Mutating an antibody against prolyl 3-hydroxylase 1

The target is a segment of chicken prolyl 3-hydroxylase 1 (P3H1), a collagen-modifying enzyme.

Target sequence: SHLVCRTAIDEKQEGRSDNSHEVHVDNCILNAEALVCVKEPPAYTFRDYSAILYLNGDFEGGAFYFTELDAKTQTAEVQPQCGRAVGFSSGSENPHGVKAVTKGQRCAIALWFTL

Starting antibody Fv: VH: QVQLQQSGPRLVRPSQTLSLTCAISGDSVSSNSAAWSWIRQSPSRGLEWLGRTYYRSKWYNDYAVSVKSRITVNPDTSRNQFTLQLNSVTPEDTALYYCARDYPEWYAFDIWGQGTLVTVSS VL: QSALTQPASVSGSPGQSITISCTGTSSDVGGYNYVSWYQQHPDKAPKVLLYEVSNRPSGVSSRFSGSKSGNTASLTISGLQAEDQADYHCSSYTSSKTYVFGGGTKLTVL

Structure prediction before any mutation:
């Protein structure tokens, strides 16, 4: 498991637009230009399932989203909510990222499972 | 806390082999979640990644094209360390050498050794 | 010569914002979201500021932010402070399973 927290700039959401976590895949190395995800070491090829558990919901922005292999075409989005979990297979079918946190602090636990 | 401590000679003659050692505390050289890199720095070339070793059911190496004919990076599990060997050195190999933990979750170097200045001179 | 292009130097005044660029190719910066930035003070080892283009490790000030567009990644430092005076290096993962670094940028504050 892994605790991840991302904080917006306190004074205000100073137009911050950078994603809190850029699009990636948990068990392979994504090349979004070539539209391939290479499942080989040193990537964590042993990850079969992933989960994100939100520890709080008192922030703005920070949505978890899925994309196509191009890392740009959004296919789904999950709004953060305290106690909400997002589970998905760790492979190339689920590229994902986290949008910018525009107010407050987003905290989540990432979990990985091997079958 | 994970720490990397370097050792090795600071003067090497041309055509000889440069050998450096990086000792790991707080982590294992055979960790399935890390990789172990050597990086060097010179005024003329800046930072230059040289190569790495890592364990994923077996040992792997990746080396920079510029040095791959001369470089070997080896783990030593009994001493929990990894070494750099760079053969046939020239004065162009004079640099400040760092070992670093290559954290594959980030594909970046999150822990660095203290650096060892190696001079290649006759 | 470095594989990634950075400006050799940049300067700014306290309180200002500055941006340092890092230009590569589709085989590194363009193809992968594995761009990282390092701060290096004199006589010190580099310290990671950002990974995965824009992610900050614990303990790194939110004044540091990152982005990329095409083959160019950018580090922005807002609210410049005297202690930000240092060298800054970018790095990218490559299609050959290697890493490349930029040539480094010396930031002068005032």
């Amino acid at each position: 498991s892994h605790l991840v927290c991302r904080t917006a700039i306190d004074e205000k959401q100073e137009g911050r637009s950078d994603n809190s976590h850029e699009v990636h895949v948990d068990n392979c190395i994504l090349n979004a230009e070539a539209l391939v995800c290479v499942k080989e070491p040193p990537a964590y090829t042993f990850r079969d399932y992933s989960a994100i558990l939100y520890l709080n919901g008192d922030f703005e922005g920070g949505a978890f989203y899925f994309t196509e292999l191009d890392a740009k075409t959004q296919t789904a989005e999950v709004q953060p909510q305290c106690g909400r979990a997002v589970g998905f297979s760790s492979g190339s079918e689920n590229p994902h990222g986290v949008k910018a946190v525009t107010k407050g602090q987003r905290c989540a636990i990432a979990l990985w499972f091997t079958l | 806390q994970v720490q990397l401590q370097q050792s090795g000679p600071r003067l090497v003659r041309p055509s000889q082999t440069l050998s450096l050692t990086c000792a790991i505390s707080g982590d294992s050289v055979s960790s399935n979640s890390a990789a172990w890199s050597w990086i060097r720095q010179s005024p003329s070339r800046g930072l230059e990644w040289l190569g790495r070793t890592y364990y994923r059911s077996k040992w792997y190496n990746d080396y920079a094209v510029s040095v791959k004919s001369r470089i070997t990076v080896n783990p030593d599990t009994s001493r929990n360390q990894f070494t750099l060997q760079l053969n046939s050195v020239t004065p162009e190999d004079t640099a400040l050498y760092y070992c670093a933990r290559d954290y594959p979750e980030w594909y970046a170097f999150d822990i660095w050794g203290q650096g060892t200045l190696v001079t290649v001179s006759s | 010569q470095s594989a990634l292009t950075q400006p050799a130097s940049v300067s700014g005044s306290p309180g200002q914002s500055i941006t340092i660029s890092c230009t590569g190719t589709s085989s590194d910066v363009g193809g992968y979201n594995y761009v990282s930035w390092y701060q290096q003070h004199p006589d010190k080892a580099p310290k990671v500021l950002l990974y995965e283009v824009s992610n900050r490790p614990s303990g790194v000030s939110s004044r540091f932010s990152g982005s990329k567009s095409g083959n160019t990644a950018s580090l922005t430092i807002s609210g410049l402070q005297a202690e930000d005076q240092a060298d800054y290096h970018c790095s990218s993962y490559t299609s050959s399973k290697t890493y490349v670094f930029g040539g480094g940028t010396k930031l002068t504050v005032l």

The site spans strands and loops, including target Pro41 to Arg47, Ile29 to Ala32, and a polar region around Arg6, Arg16 and Glu22. Antibody residues carry H: (heavy) or L: (light), target residues have no prefix, and numbering is sequential along each chain. All structures and binding changes here are predictions, not measurements.

Round 1. Q: H:Tyr107 rests against Ile29, while H:Asp62 and H:Trp106 have no stable target contact. Is H:D62Y + H:W106Y + H:Y107W a tighter or looser binder than the start?

A: Looser, by prediction. H:Trp107 additionally reaches Pro42 and Ala43, but light-chain hydrogen bonds to His24 and Pro41 disappear, possibly outweighing that gain. The start remains the running best.

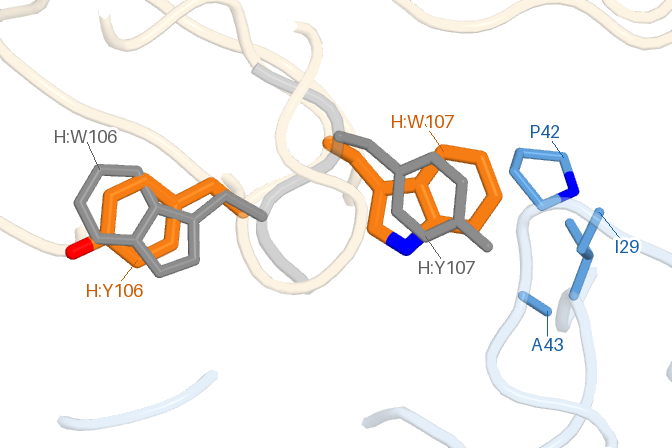
H:Y107W + H:W106Y with Ile29, Pro42 and Ala43, showing old side chains gray, new ones orange and target residues blue. In every panel, a dashed line is a polar contact in that particular model; only those that persist from model to model count as bonds in the text.

Round 2. Q: L:Ser54 hydrogen-bonds to Glu22 and the Asn19 backbone, and L:Arg56 sits near the similarly charged Arg6 and Arg16. How does L:S54Q + L:R56E affect the thermodynamic favourability of binding?

A: It is predicted to fall, so neither stays. L:Gln54 bonds to Arg6, Asn19 and Ser20, but L:Glu56 only grazes the arginines. Losing hydrogen bonds to Glu22 and, elsewhere, Pro41 may contribute.

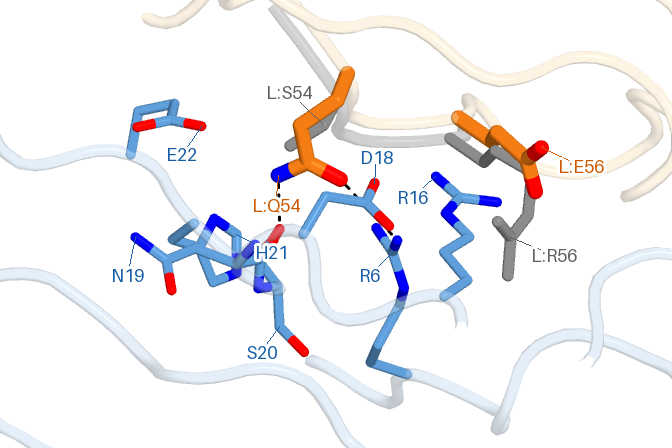
L:S54Q + L:R56E with Arg6, Arg16, Asn19, Ser20 and Glu22.

Round 3. Q: H:Tyr60 leans on Pro41, and L:Arg56 faces the two arginines. Is H:Y60V + L:R56W bad news for binding?

A: Yes, predicted binding suffers slightly, and both are dropped. L:Trp56 lies against Arg6, Thr7 and Arg16, but the shorter H:Val60 loses Pro41, a plausible cost.

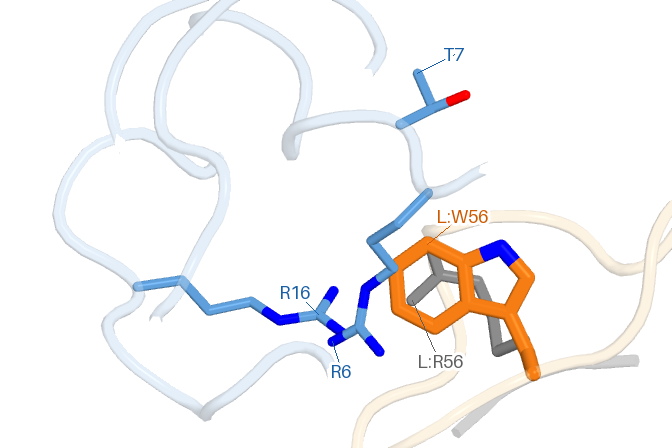
L:R56W with Arg6, Thr7 and Arg16.

Round 4. Q: H:Tyr107 and L:Tyr93 both touch Ile29, while H:Trp106 has no lasting contact. Does H:W106Y + H:Y107W + L:Y93W bind more tightly or loosely than the running best?

A: More tightly in the model, becoming the running best. Both new tryptophans cover Ile29 and Pro42, and H:Trp107 adds Ala43, probably burying more nonpolar surface. The contrast with round 1 could reflect adding L:Y93W or omitting H:D62Y.

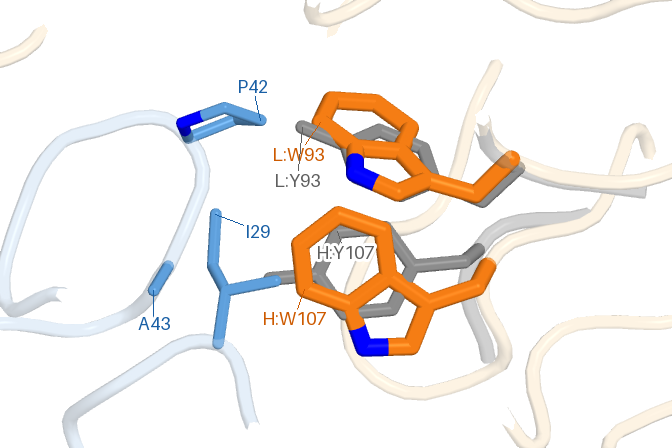
H:Y107W + L:Y93W with Ile29, Pro42 and Ala43.

Round 5. Q: H:Ser33 meets Tyr44 through packing and a backbone hydrogen bond, whereas H:Tyr103 only brushes it. What does H:S33Y + H:Y103W do to the favourability of binding?

A: Computed favourability hardly changes, so neither is kept. H:Tyr33 adds Phe46, H:Trp103 finds no stable partner, and H:Pro104 loses Pro42. Gains and losses may cancel.

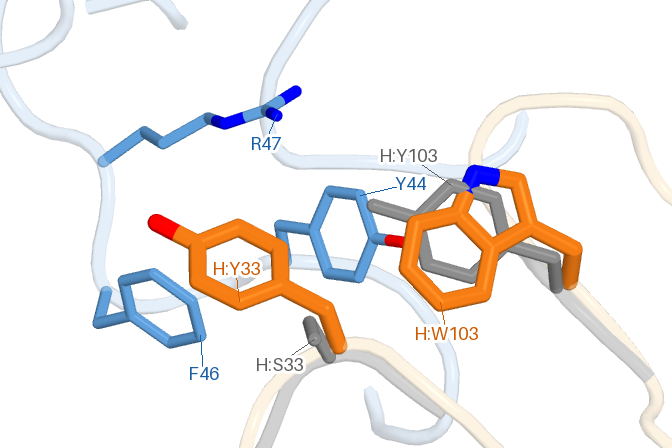
H:S33Y + H:Y103W with Tyr44, Phe46 and Arg47.

Round 6. Q: L:Asn55 hydrogen-bonds to His21, while H:Thr53 and H:Asp102 lack persistent contacts. Is H:T53I + H:D102E + L:N55Y bad news?

A: No, the prediction is neutral, and the running best stands. L:Tyr55 swaps the hydrogen bond for packing against His21, perhaps an even trade. H:Glu102 skims Pro42, and H:Ile53 stays unengaged.

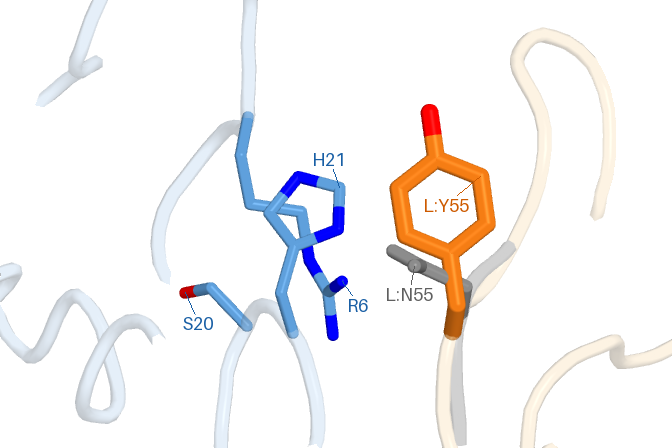
L:N55Y with Arg6, Ser20 and His21.

Round 7. Q: With H:Tyr103 grazing Tyr44 and L:Asn55 bonded to His21, is H:Y103W + L:N55Y tighter or looser?

A: Neither; predicted affinity roughly matches the running best, which stays. L:Tyr55 contacts Val4 and His21, while H:Trp103 still only grazes Tyr44. Packing lost elsewhere at Tyr44 and Pro41 may offset the additions.

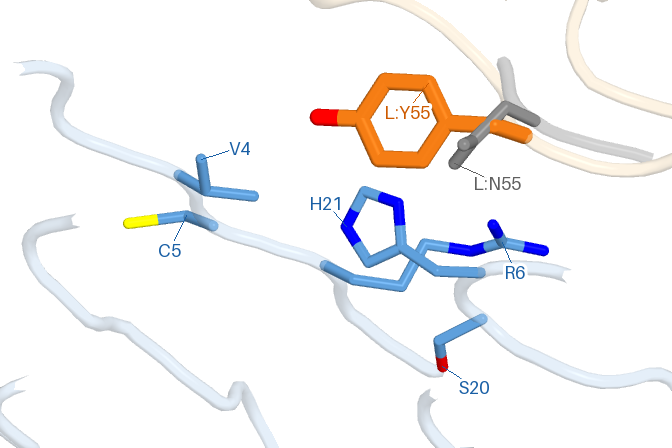
L:N55Y with Val4, Arg6 and His21.

Round 8. Q: L:Asn55 still bonds to His21, and L:Arg56 still neighbours Arg6 and Arg16. How does favourability respond to L:N55Y + L:R56E?

A: It dips slightly in the prediction, and the pair is discarded. L:Glu56 forms a salt bridge with Arg16, but L:Tyr55 makes only glancing contacts, perhaps leaving the lost His21 bond uncompensated.

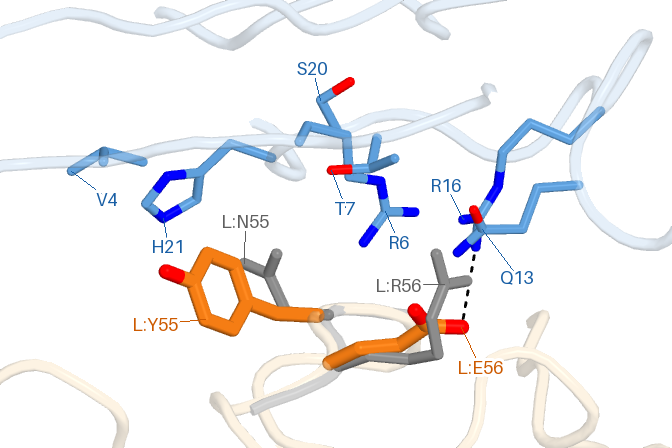
L:N55Y + L:R56E with Val4, Arg6, Arg16 and His21.

Round 9. Q: H:Ser33 holds Tyr44, H:Ala34 has no stable contact, L:Arg56 faces the arginines, and L:Trp93 covers Ile29 and Pro42. Is H:S33Y + H:A34Y + L:R56E + L:W93Y bad news?

A: No, predicted binding rises slightly, giving a new running best. H:Tyr33 adds Phe46, and L:Glu56 bridges both Arg6 and Arg16. H:Tyr34 remains unengaged, and L:Tyr93 keeps only Ile29. Aromatic packing and charge pairing probably help, though no mutation is isolated.

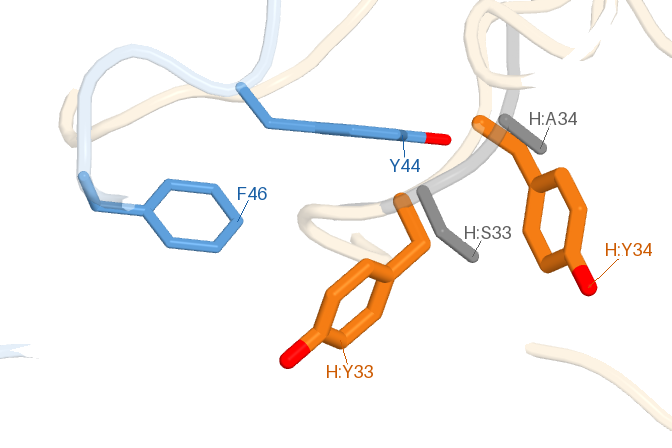
H:S33Y + H:A34Y with Tyr44 and Phe46.

Round 10. Q: H:Tyr33 touches Tyr44 and Phe46, H:Tyr34 lacks a partner, and L:Asn55 bonds to His21. Does H:Y33S + H:Y34A + L:N55Y tighten or loosen binding?

A: Modelled binding loosens, so the running best stays. H:Ser33 loses Phe46, while L:Tyr55 meets Val4 and His21. Since L:N55Y appeared in neutral combinations earlier, removing the heavy-chain tyrosines seems the likelier cause.

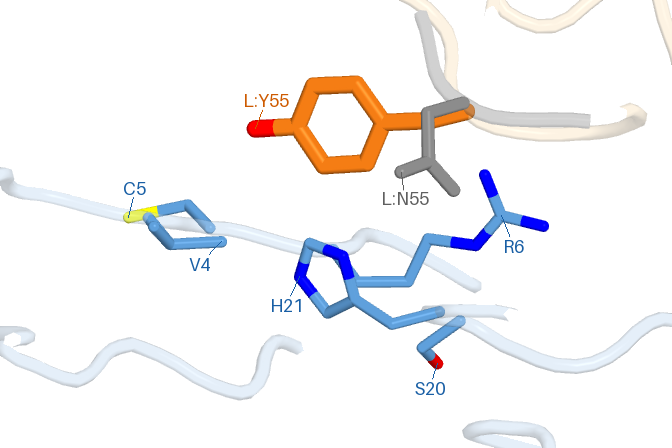
L:N55Y with Val4, Ser20 and His21.

Round 11. Q: H:Arg56 lies on Pro41 and Pro42, bonding to the latter's backbone. L:Tyr34 skims the Ile29 area, and L:Val53 touches Glu22. How does H:R56I + L:Y34M + L:V53K affect favourability?

A: It is essentially unaffected in the model, and nothing is carried forward. The antibody shifts, and L:Met34 remains peripheral. H:Ile56 loses the hydrogen bond but gains Phe46, possibly offsetting repulsion between L:Lys53 and Arg16.

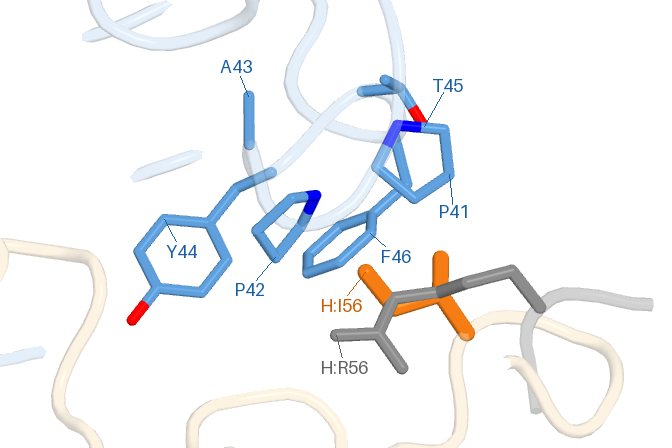
H:R56I with Pro41, Pro42 and Phe46.

Round 12. Q: H:Tyr54 covers Pro41 and Pro42, H:Tyr60 touches Pro41, L:Ser54 bonds to Arg6 and Asn19, and L:Lys97 pairs with Glu40. Is H:Y54N + H:Y60M + L:S54N + L:K97R bad news?

A: Yes, predicted binding suffers greatly, and all are dropped. H:Asn54 scarcely reaches the prolines, whereas the other replacements retain their contacts and L:Asn54 adds Asp18. Aromatic rings stack well on proline, so their removal is a likely cause, though L:Glu56 also loses its Arg16 bridge.

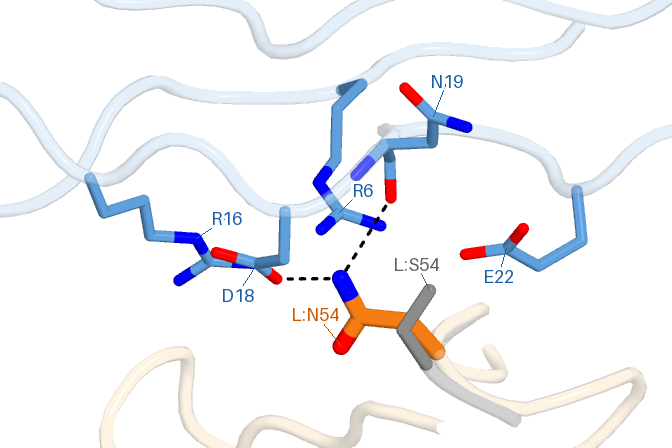
L:S54N with Arg6, Asp18 and Asn19.

Round 13. Q: H:Asp102 and L:Val29 lack stable contacts, H:Tyr103 brushes His2 and Tyr44, L:Val53 touches Glu22, and L:Asn55 bonds to His21. Is H:D102E + H:Y103W + L:V29I + L:V53T + L:N55Y tighter or looser?

A: Slightly tighter by prediction, making it the running best. H:Trp103 settles against His2, while the others touch the target lightly at most. The larger ring may help, but the contacts do not clearly explain the gain.

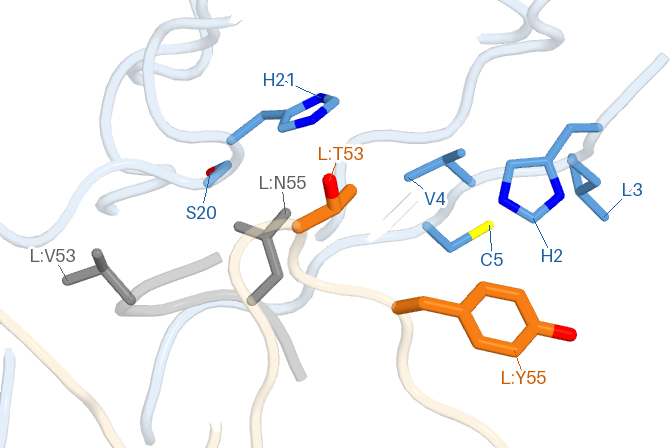
L:N55Y + L:V53T with Leu3, Val4, Cys5 and His21, the old binder overlaid on the new pose.

Round 14. Q: L:Asn33 touches Glu22 and hydrogen-bonds to the Val23 backbone, while L:Glu52 bonds to His21. How does L:N33V + L:E52Y change favourability?

A: Predicted favourability goes down, so neither is kept. L:Tyr52 trades His21 for packing against Glu22 and His24 and a bond to His24. L:Val33 retains Glu22, but its nonpolar side chain cannot hydrogen-bond to Val23. That loss, plus lost heavy-chain contacts with His2, Tyr44 and Trp112, may explain the decline.

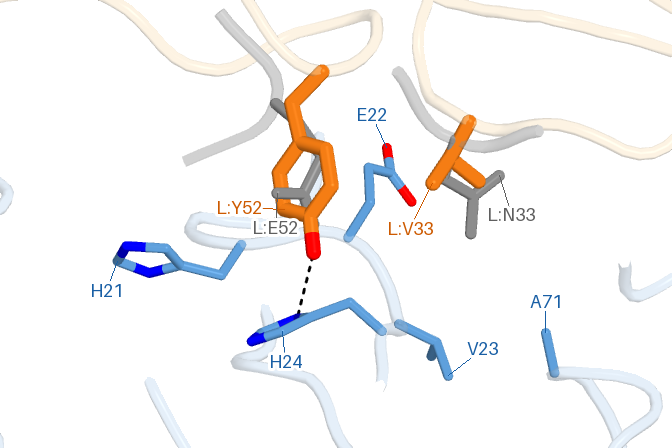
L:N33V + L:E52Y with His21, Glu22, Val23 and His24.

The overall best comes from round 13 and is predicted to bind far better than the start. It carries H:S33Y + H:A34Y + H:D102E + H:Y103W + H:W106Y + H:Y107W + L:V29I + L:V53T + L:N55Y + L:R56E.

Final sequence: VH: QVQLQQSGPRLVRPSQTLSLTCAISGDSVSSNYYAWSWIRQSPSRGLEWLGRTYYRSKWYNDYAVSVKSRITVNPDTSRNQFTLQLNSVTPEDTALYYCAREWPEYWAFDIWGQGTLVTVSS VL: QSALTQPASVSGSPGQSITISCTGTSSDIGGYNYVSWYQQHPDKAPKVLLYETSYEPSGVSSRFSGSKSGNTASLTISGLQAEDQADYHCSSYTSSKTYVFGGGTKLTVL

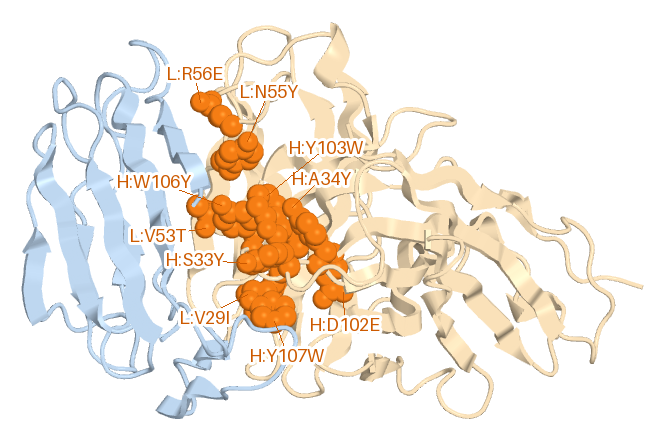
The final complex, with the target pale blue, the antibody pale orange and side chains differing from the start as orange spheres.

What does this target want? The predictions favour rings around its Pro41 to Phe46 loop: H:Tyr54 and H:Tyr60 on the prolines, H:Tyr33 on Tyr44 and Phe46, and H:Trp107 across Ile29, Pro42 and Ala43. L:Tyr32 and L:Tyr93 also cover Ile29, and H:Trp103 meets His2. Polar partners complete the interface: acidic H:Glu105 for Arg47, basic L:Lys97 for Glu40, and hydrogen bonds from L:Asn33 to Val23 and L:Glu52 to His21.

The case for L:Glu56 and L:Tyr55 is weaker, since both gave mixed results and neither holds a firm contact in the final model. Mutations always came in groups, so individual credit is tentative. Still, the predictions argue against stripping aromatics from the proline loop or trading the hydrogen bonds to His21 and Val23 for more hydrophobic side chains.